The binder covers a surface of strands and loops on its target, a SecDF P1 head subdomain domain-containing protein, where exposed backbone lies beside a hydrophobic patch.

Target sequence: MLMMASPAIAQSNAETVVRFTGFLGDLRFSAEQLRAELDNATDDTAQVAIALDEDASAAFALFTRTHLNQPVTMFVCGETAAAPTITAEITSGFAITDPIERDRAAEIVDALNGLQPCPE

Starting binder sequence: RLERYPIRLAGVSRIAGRTVYRYEADAETYERLLADGFVFNGAYLEPDGTVVLFRDPNVPLPQ

This is the structural model for those sequences.
Amino acid sequence: MLMMASPAIAQSNAETVVRFTGFLGDLRFSAEQLRAELDNATDDTAQVAIALDEDASAAFALFTRTHLNQPVTMFVCGETAAAPTITAEITSGFAITDPIERDRAAEIVDALNGLQPCPE
Amino acid sequence: RLERYPIRLAGVSRIAGRTVYRYEADAETYERLLADGFVFNGAYLEPDGTVVLFRDPNVPLPQ
Repeated sequence: MLMMASPAIAQSNAETVVRFTGFLGDLRFSAEQLRAELDNATDDTAQVAIALDEDASAAFALFTRTHLNQPVTMFVCGETAAAPTITAEITSGFAITDPIERDRAAEIVDALNGLQPCPE
Repeated sequence: RLERYPIRLAGVSRIAGRTVYRYEADAETYERLLADGFVFNGAYLEPDGTVVLFRDPNVPLPQ
């Protein structure tokens, strides 16, 4: 019995840099589908702002419409980054993390922009 | 006009050629905005009870 087909090496999921999960499904984006930058930065923390491309924005709008009045969890580079409850469909193609330690947020931005692998 | 309401401009993100305005309001204010006919490009509730609202001038508002 060789169960090689399922390892977390879903691997090229390393190409998944942003993921949203909710009760009714999940949604994954790779670096090619978005741009990221630091926002609201202080000496100690920053948020990661994310703008989705057109196709990703449409998928996100549908996901948020499906999850109206439901909690969803946002992951960036595999770590929990926000857990909002959707109260209106998001058509802006925009998402933002909770505050993250400044240096780590900067590493995440580079990873989301495809400049390096997601940090540990 | 949004200035009549107790909302706060929490930030303006300029990314990938877009400008997204983010506002914060409590749930009561958000319900008033909806009742008064305001529409946004998205909204969500944070665990602390804050409603975050988005406006992107380059994206049509939902009907």

The binder's third strand pairs with the target backbone around T85 and T87, while its first two strands cover target F94 and reach target D39. All structures and outcomes here are computed predictions, with no experiment behind them. Each variant makes one change to the parent sequence, the best design so far, and is carried forward only if it improves on it.

## Variant 1: V20I

Binder V20, on the second strand, rests against target F94. For predicted binding, V20I makes the binder superior to the parent sequence, and it is kept. Isoleucine meets the same ring, and its extra carbon may fill the space better, although binder R18 loses a hydrogen bond to target G93.

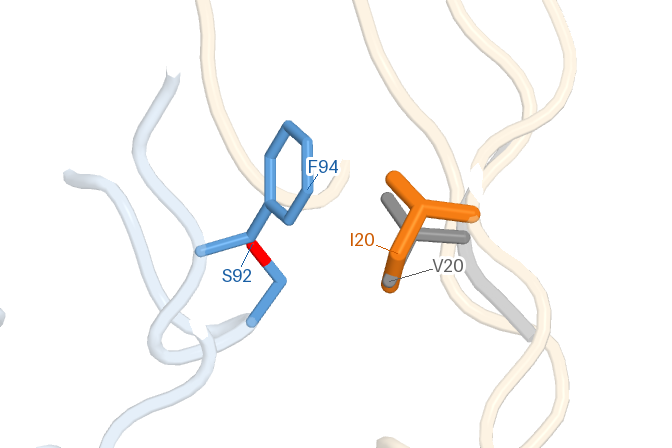
V20I is shown near target S92 and F94, with the old side chain gray, the new one orange and target residues blue. These views use one predicted model apiece and draw its polar contacts as dashes; only those that persist from model to model count as bonds in the text.

## Variant 2: F54H

Binder F54, on the fourth strand, now contacts target I90. With F54H in place, predicted binding rises, and the change is kept. Histidine touches target S92 and F94 and hydrogen-bonds to S92, so a smaller ring may fit this spot better.

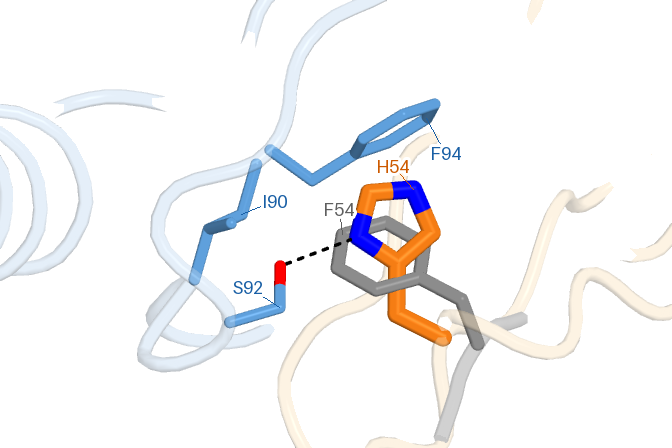
F54H is shown with target I90, S92 and F94.

## Variant 3: A43K

Binder A43, on the third strand, nestles against target T87 and A88 and bonds to their backbone. If the binder acquires A43K, the complex is expected to be far less stable. Lysine adds a hydrogen bond to target T87, but binder Y30 and Y44 lose theirs to that residue, suggesting that the long side chain crowds its neighbors.

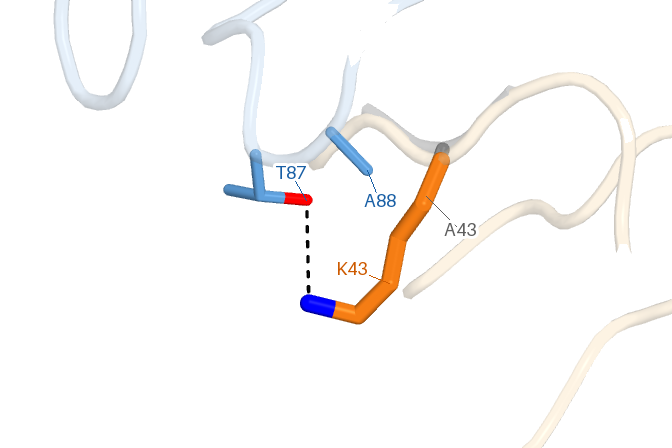
A43K is shown with target T87 and A88.

## Variant 4: Y44F

Binder Y44 lies against target P84 and I86 and bonds through its backbone to T87. The change Y44F removes its hydroxyl, and what follows is a predicted impairment of binding. Phenylalanine retains all these contacts, so they do not explain the loss.

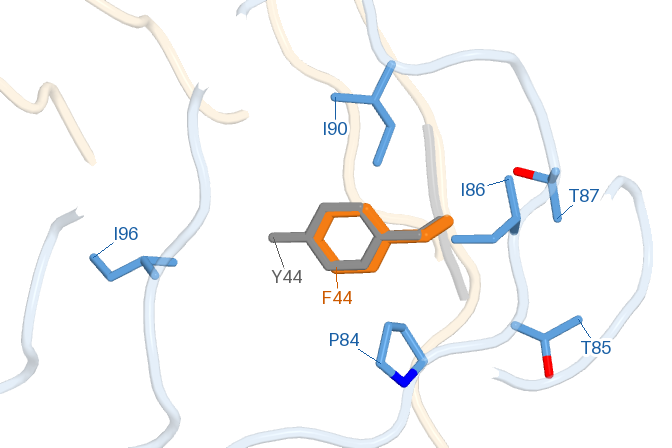
Y44F is shown among target residues including P84, I86 and T87.

## Variant 5: A10S

Binder A10, on the first strand, has no lasting target contact. A10S is predicted to leave complex formation essentially unaffected. Serine's hydroxyl finds no steady partner on the target either.

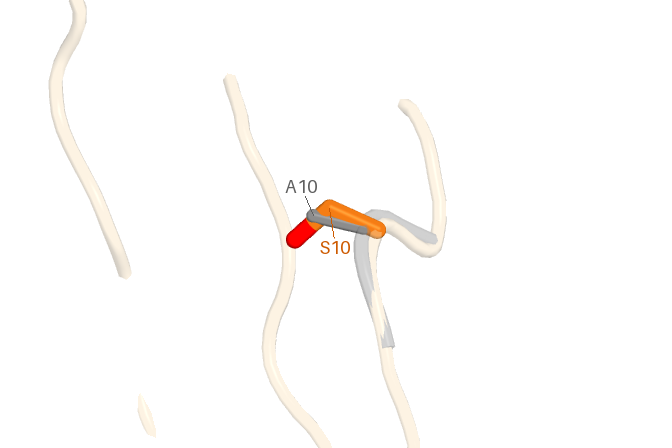
A10S is shown with no target residue close enough to draw.

## Variant 6: L45K

Binder L45, on the third strand, pairs backbone to backbone with target T85. With L45K in place, the binder roughly matches the parent sequence in predicted binding. The pairing persists, probably because it does not need leucine's side chain.

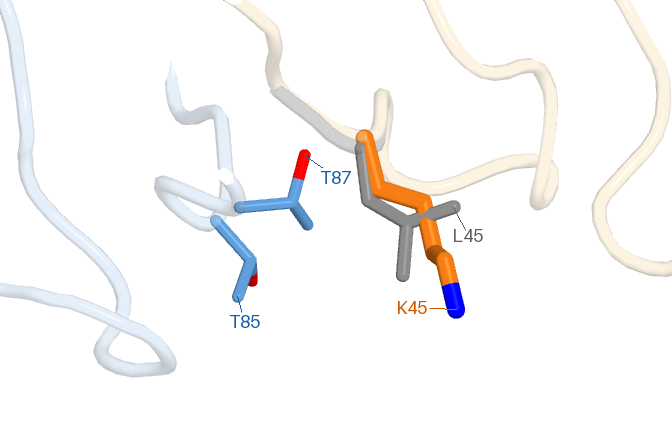
L45K is shown with target T85 and T87.

## Variant 7: G42N

Binder G42, on the third strand, only grazes target A88, E89 and I90. In modelled binding, G42N makes the binder far inferior to the parent sequence. The variant cannot be placed reliably on the target. There may be no room for a side chain, or the backbone may need glycine's flexibility.

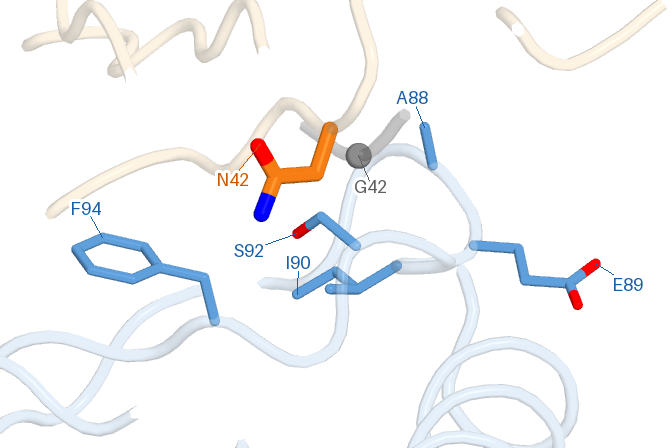
G42N is shown with target residues including A88, E89 and I90.

## Variant 8: A43I

Binder A43 holds its methyl group against target T87 and A88. With A43I in place, predicted binding falls sharply. Isoleucine keeps the backbone bonds but no longer rests on target T87, and binder Y30 and Y44 again lose their bonds to it. Since lysine does similar damage, bulk is a likelier cause than charge.

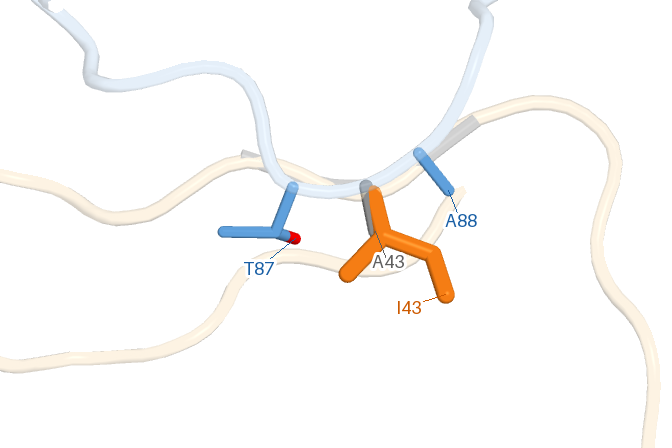
A43I is shown with target T87 and A88.

## Variant 9: A10L

Binder A10 lacks a regular partner on the target. If the binder acquires A10L, the modelled complex is about as stable as before. Even the larger leucine makes no steady contact, suggesting that this position lies outside the interface.

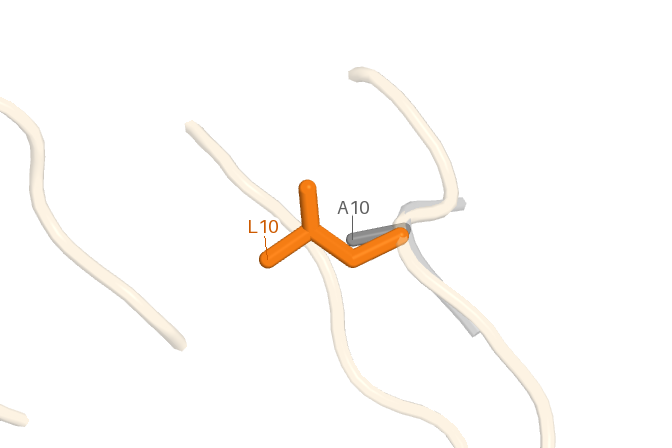
A10L is shown with no target residue in drawing range.

## Variant 10: A43G

Binder A43 meets target T87 and A88 through both packing and backbone bonds. The change A43G removes its methyl, with no net effect on predicted binding. The packing disappears, as does that of binder H54 against target S92, but the backbone bonds survive. Staying small seems to matter more here than the methyl's contacts.

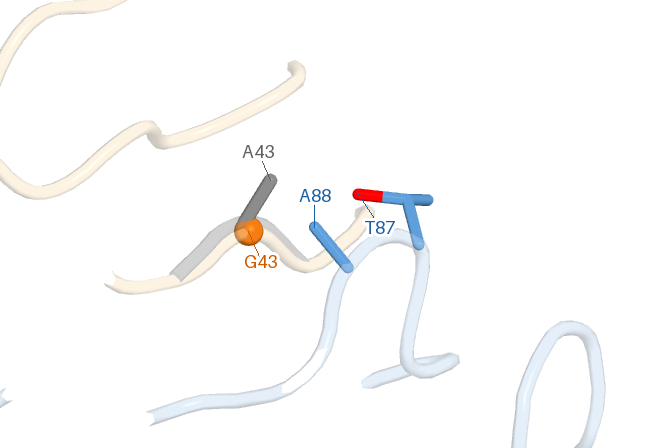
A43G is shown with target T87 and A88.

## Variant 11: Y44K

Binder Y44 sets its ring against target P84 and I86. Y44K is predicted to strongly disfavor complex formation. Lysine keeps the contact with target P84 and the backbone bond to T87 but loses I86, while binder H54 loses its packing against target S92. A flexible, charged chain is probably a poor substitute for a ring on this nonpolar surface.

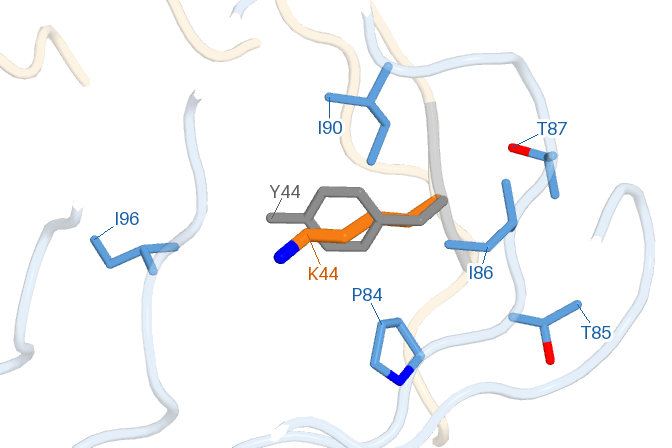
Y44K is shown among target residues including P84, I86 and T87.

## Variant 12: L45H

Binder L45 holds target T85 through its backbone. With L45H in place, the binder underperforms the parent sequence in predicted binding. Histidine keeps that bond and leans on target T87, while binder Y30 loses its hydrogen bond and binder A43 its packing there. The rigid ring may intrude where a lysine can bend away.

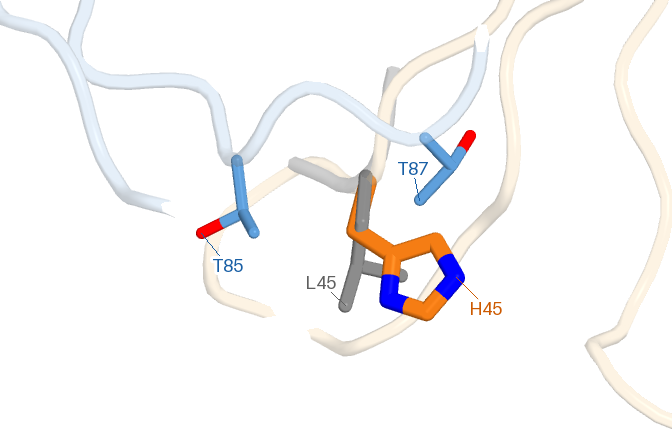
L45H is shown with target T85 and T87.

## Variant 13: P47I

Binder P47, in the loop after the third strand, just brushes target A83. For predicted binding, P47I leaves the binder far inferior to the parent sequence. No trustworthy bound arrangement emerges. With so little direct contact, proline may serve mainly to shape the loop.

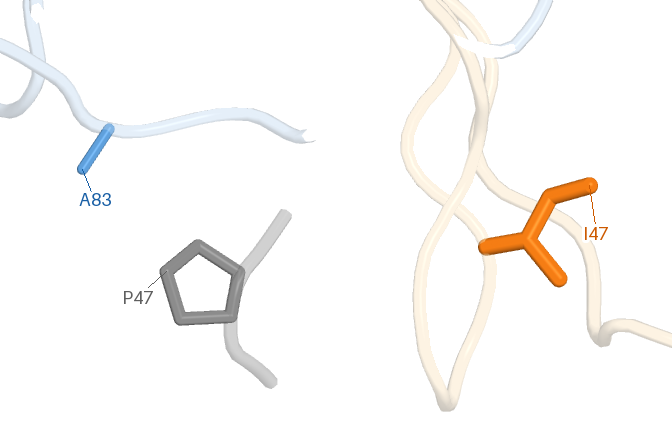
P47I is shown near target A83, with the variant laid onto the parent's pose.

## Variant 14: H54L

Binder H54 touches target S92 and F94 and hydrogen-bonds to S92. With H54L in place, predicted binding rises, and the change is kept. Leucine contacts only target F94, and binder Y44 and P62 lose contact with target I86 and T91, respectively. These losses do not explain the gain, but leucine may fit beside the target's F94 better than either ring does.

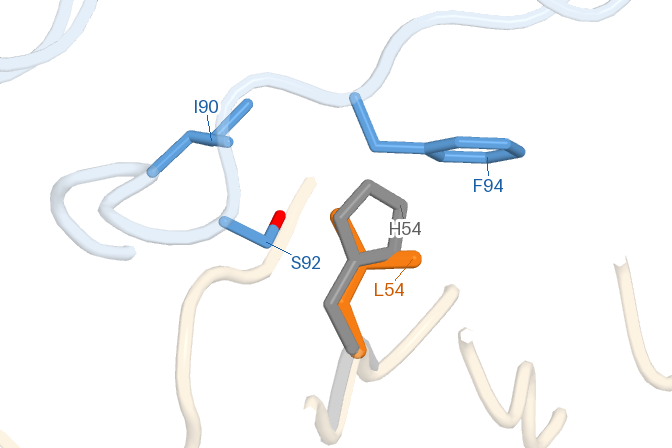
H54L is shown with target I90, S92 and F94.

## Variant 15: L45E

Binder L45 still pairs with target T85. If the binder acquires L45E, the complex is expected to be about as stable as before. The backbone bond remains, and tolerance of both glutamate and lysine suggests that charge matters little here.

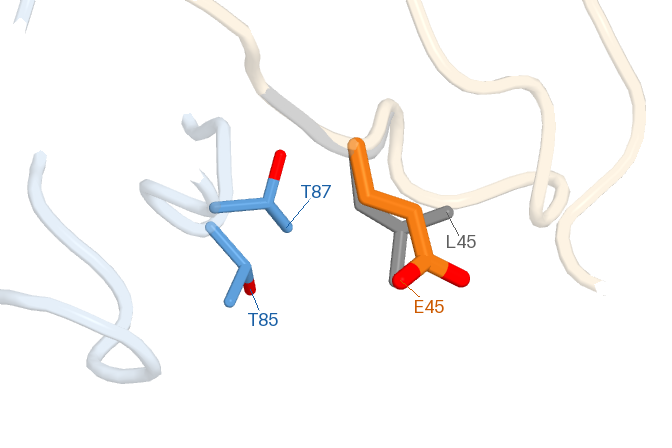
L45E is shown with target T85 and T87.

## Variant 16: G17D

Binder G17 sits in a loop without persistent target contact. The change G17D adds a negative charge, with no net effect on computed binding. Aspartate also stays clear of the target. Binder R18 gains a hydrogen bond to target S57 and contact with G93, apparently to little benefit.

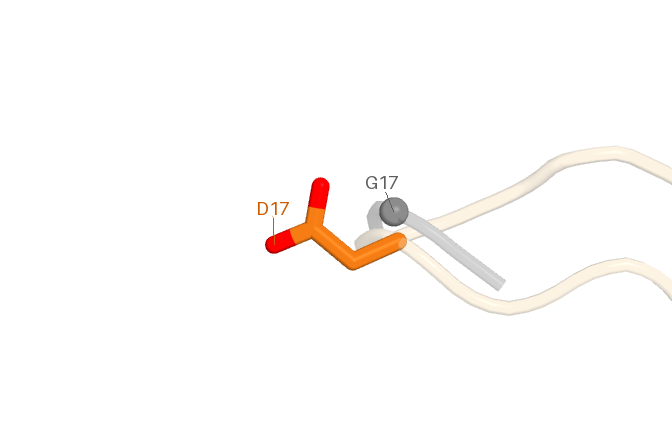
G17D is shown with no target residue near enough to draw.

## Variant 17: Y30M

Binder Y30 reaches from the helix to lie against target T87 and hydrogen-bond to its backbone. Y30M is predicted to disfavor complex formation. Methionine only skims target T87 and has no hydroxyl to offer, so the lost bond and packing are the likely cause.

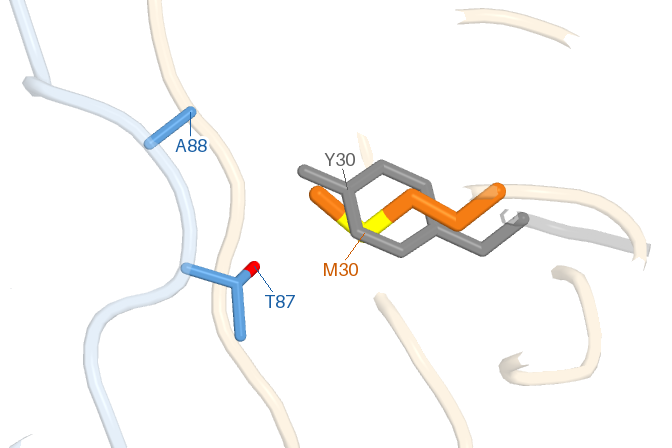
Y30M is shown with target T87 and A88.

## Variant 18: A27E

Binder A27, also in the helix, makes no sustained target contact. With A27E in place, the binder about matches the parent sequence in predicted binding. Glutamate makes none either, which probably explains the indifference.

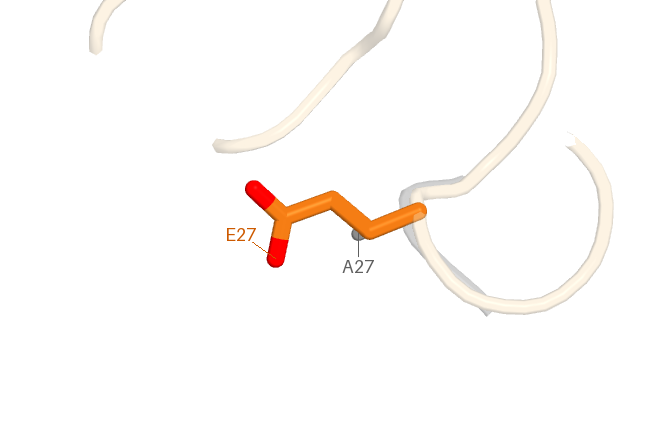
A27E is shown with no target residue in drawing range.

## What the target wants

The best design combines V20I with leucine at position 54, reached through F54H and then H54L. Its modelled interface is confident, and its predicted binding is far better than that of the starting design.

Final binder sequence: RLERYPIRLAGVSRIAGRTIYRYEADAETYERLLADGFVFNGAYLEPDGTVVLLRDPNVPLPQ

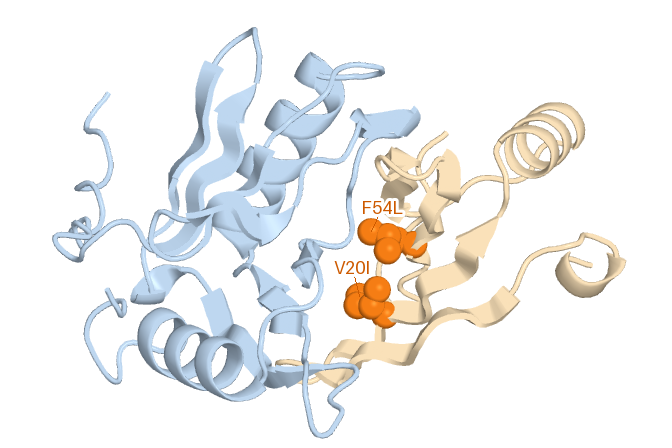
The final complex is shown with the target pale blue, the binder pale orange and side chains that differ from the start as orange spheres.

The predictions favor aliphatic side chains against target F94, with isoleucine at binder position 20 and leucine at 54. Binder S13, I15 and R22 also surround that ring, S13 and R22 engage target D39, and binder R18 bonds to the target backbone, although none of these four is varied.

They also favor undisturbed backbone pairing of binder positions 41, 43 and 45 with the target stretch from T85 to T91. In the binder, this goes with glycine at 42, alanine or glycine at 43, tyrosine at 30 and 44, and proline at 47. Binder position 45 accepts leucine or a flexible side chain of either charge, while the changes tried at 10, 17 and 27 make little difference. The predictions argue against replacing those tyrosines, G42 or P47, and against adding bulk that crowds target T87 and costs binder Y30 its hydrogen bond.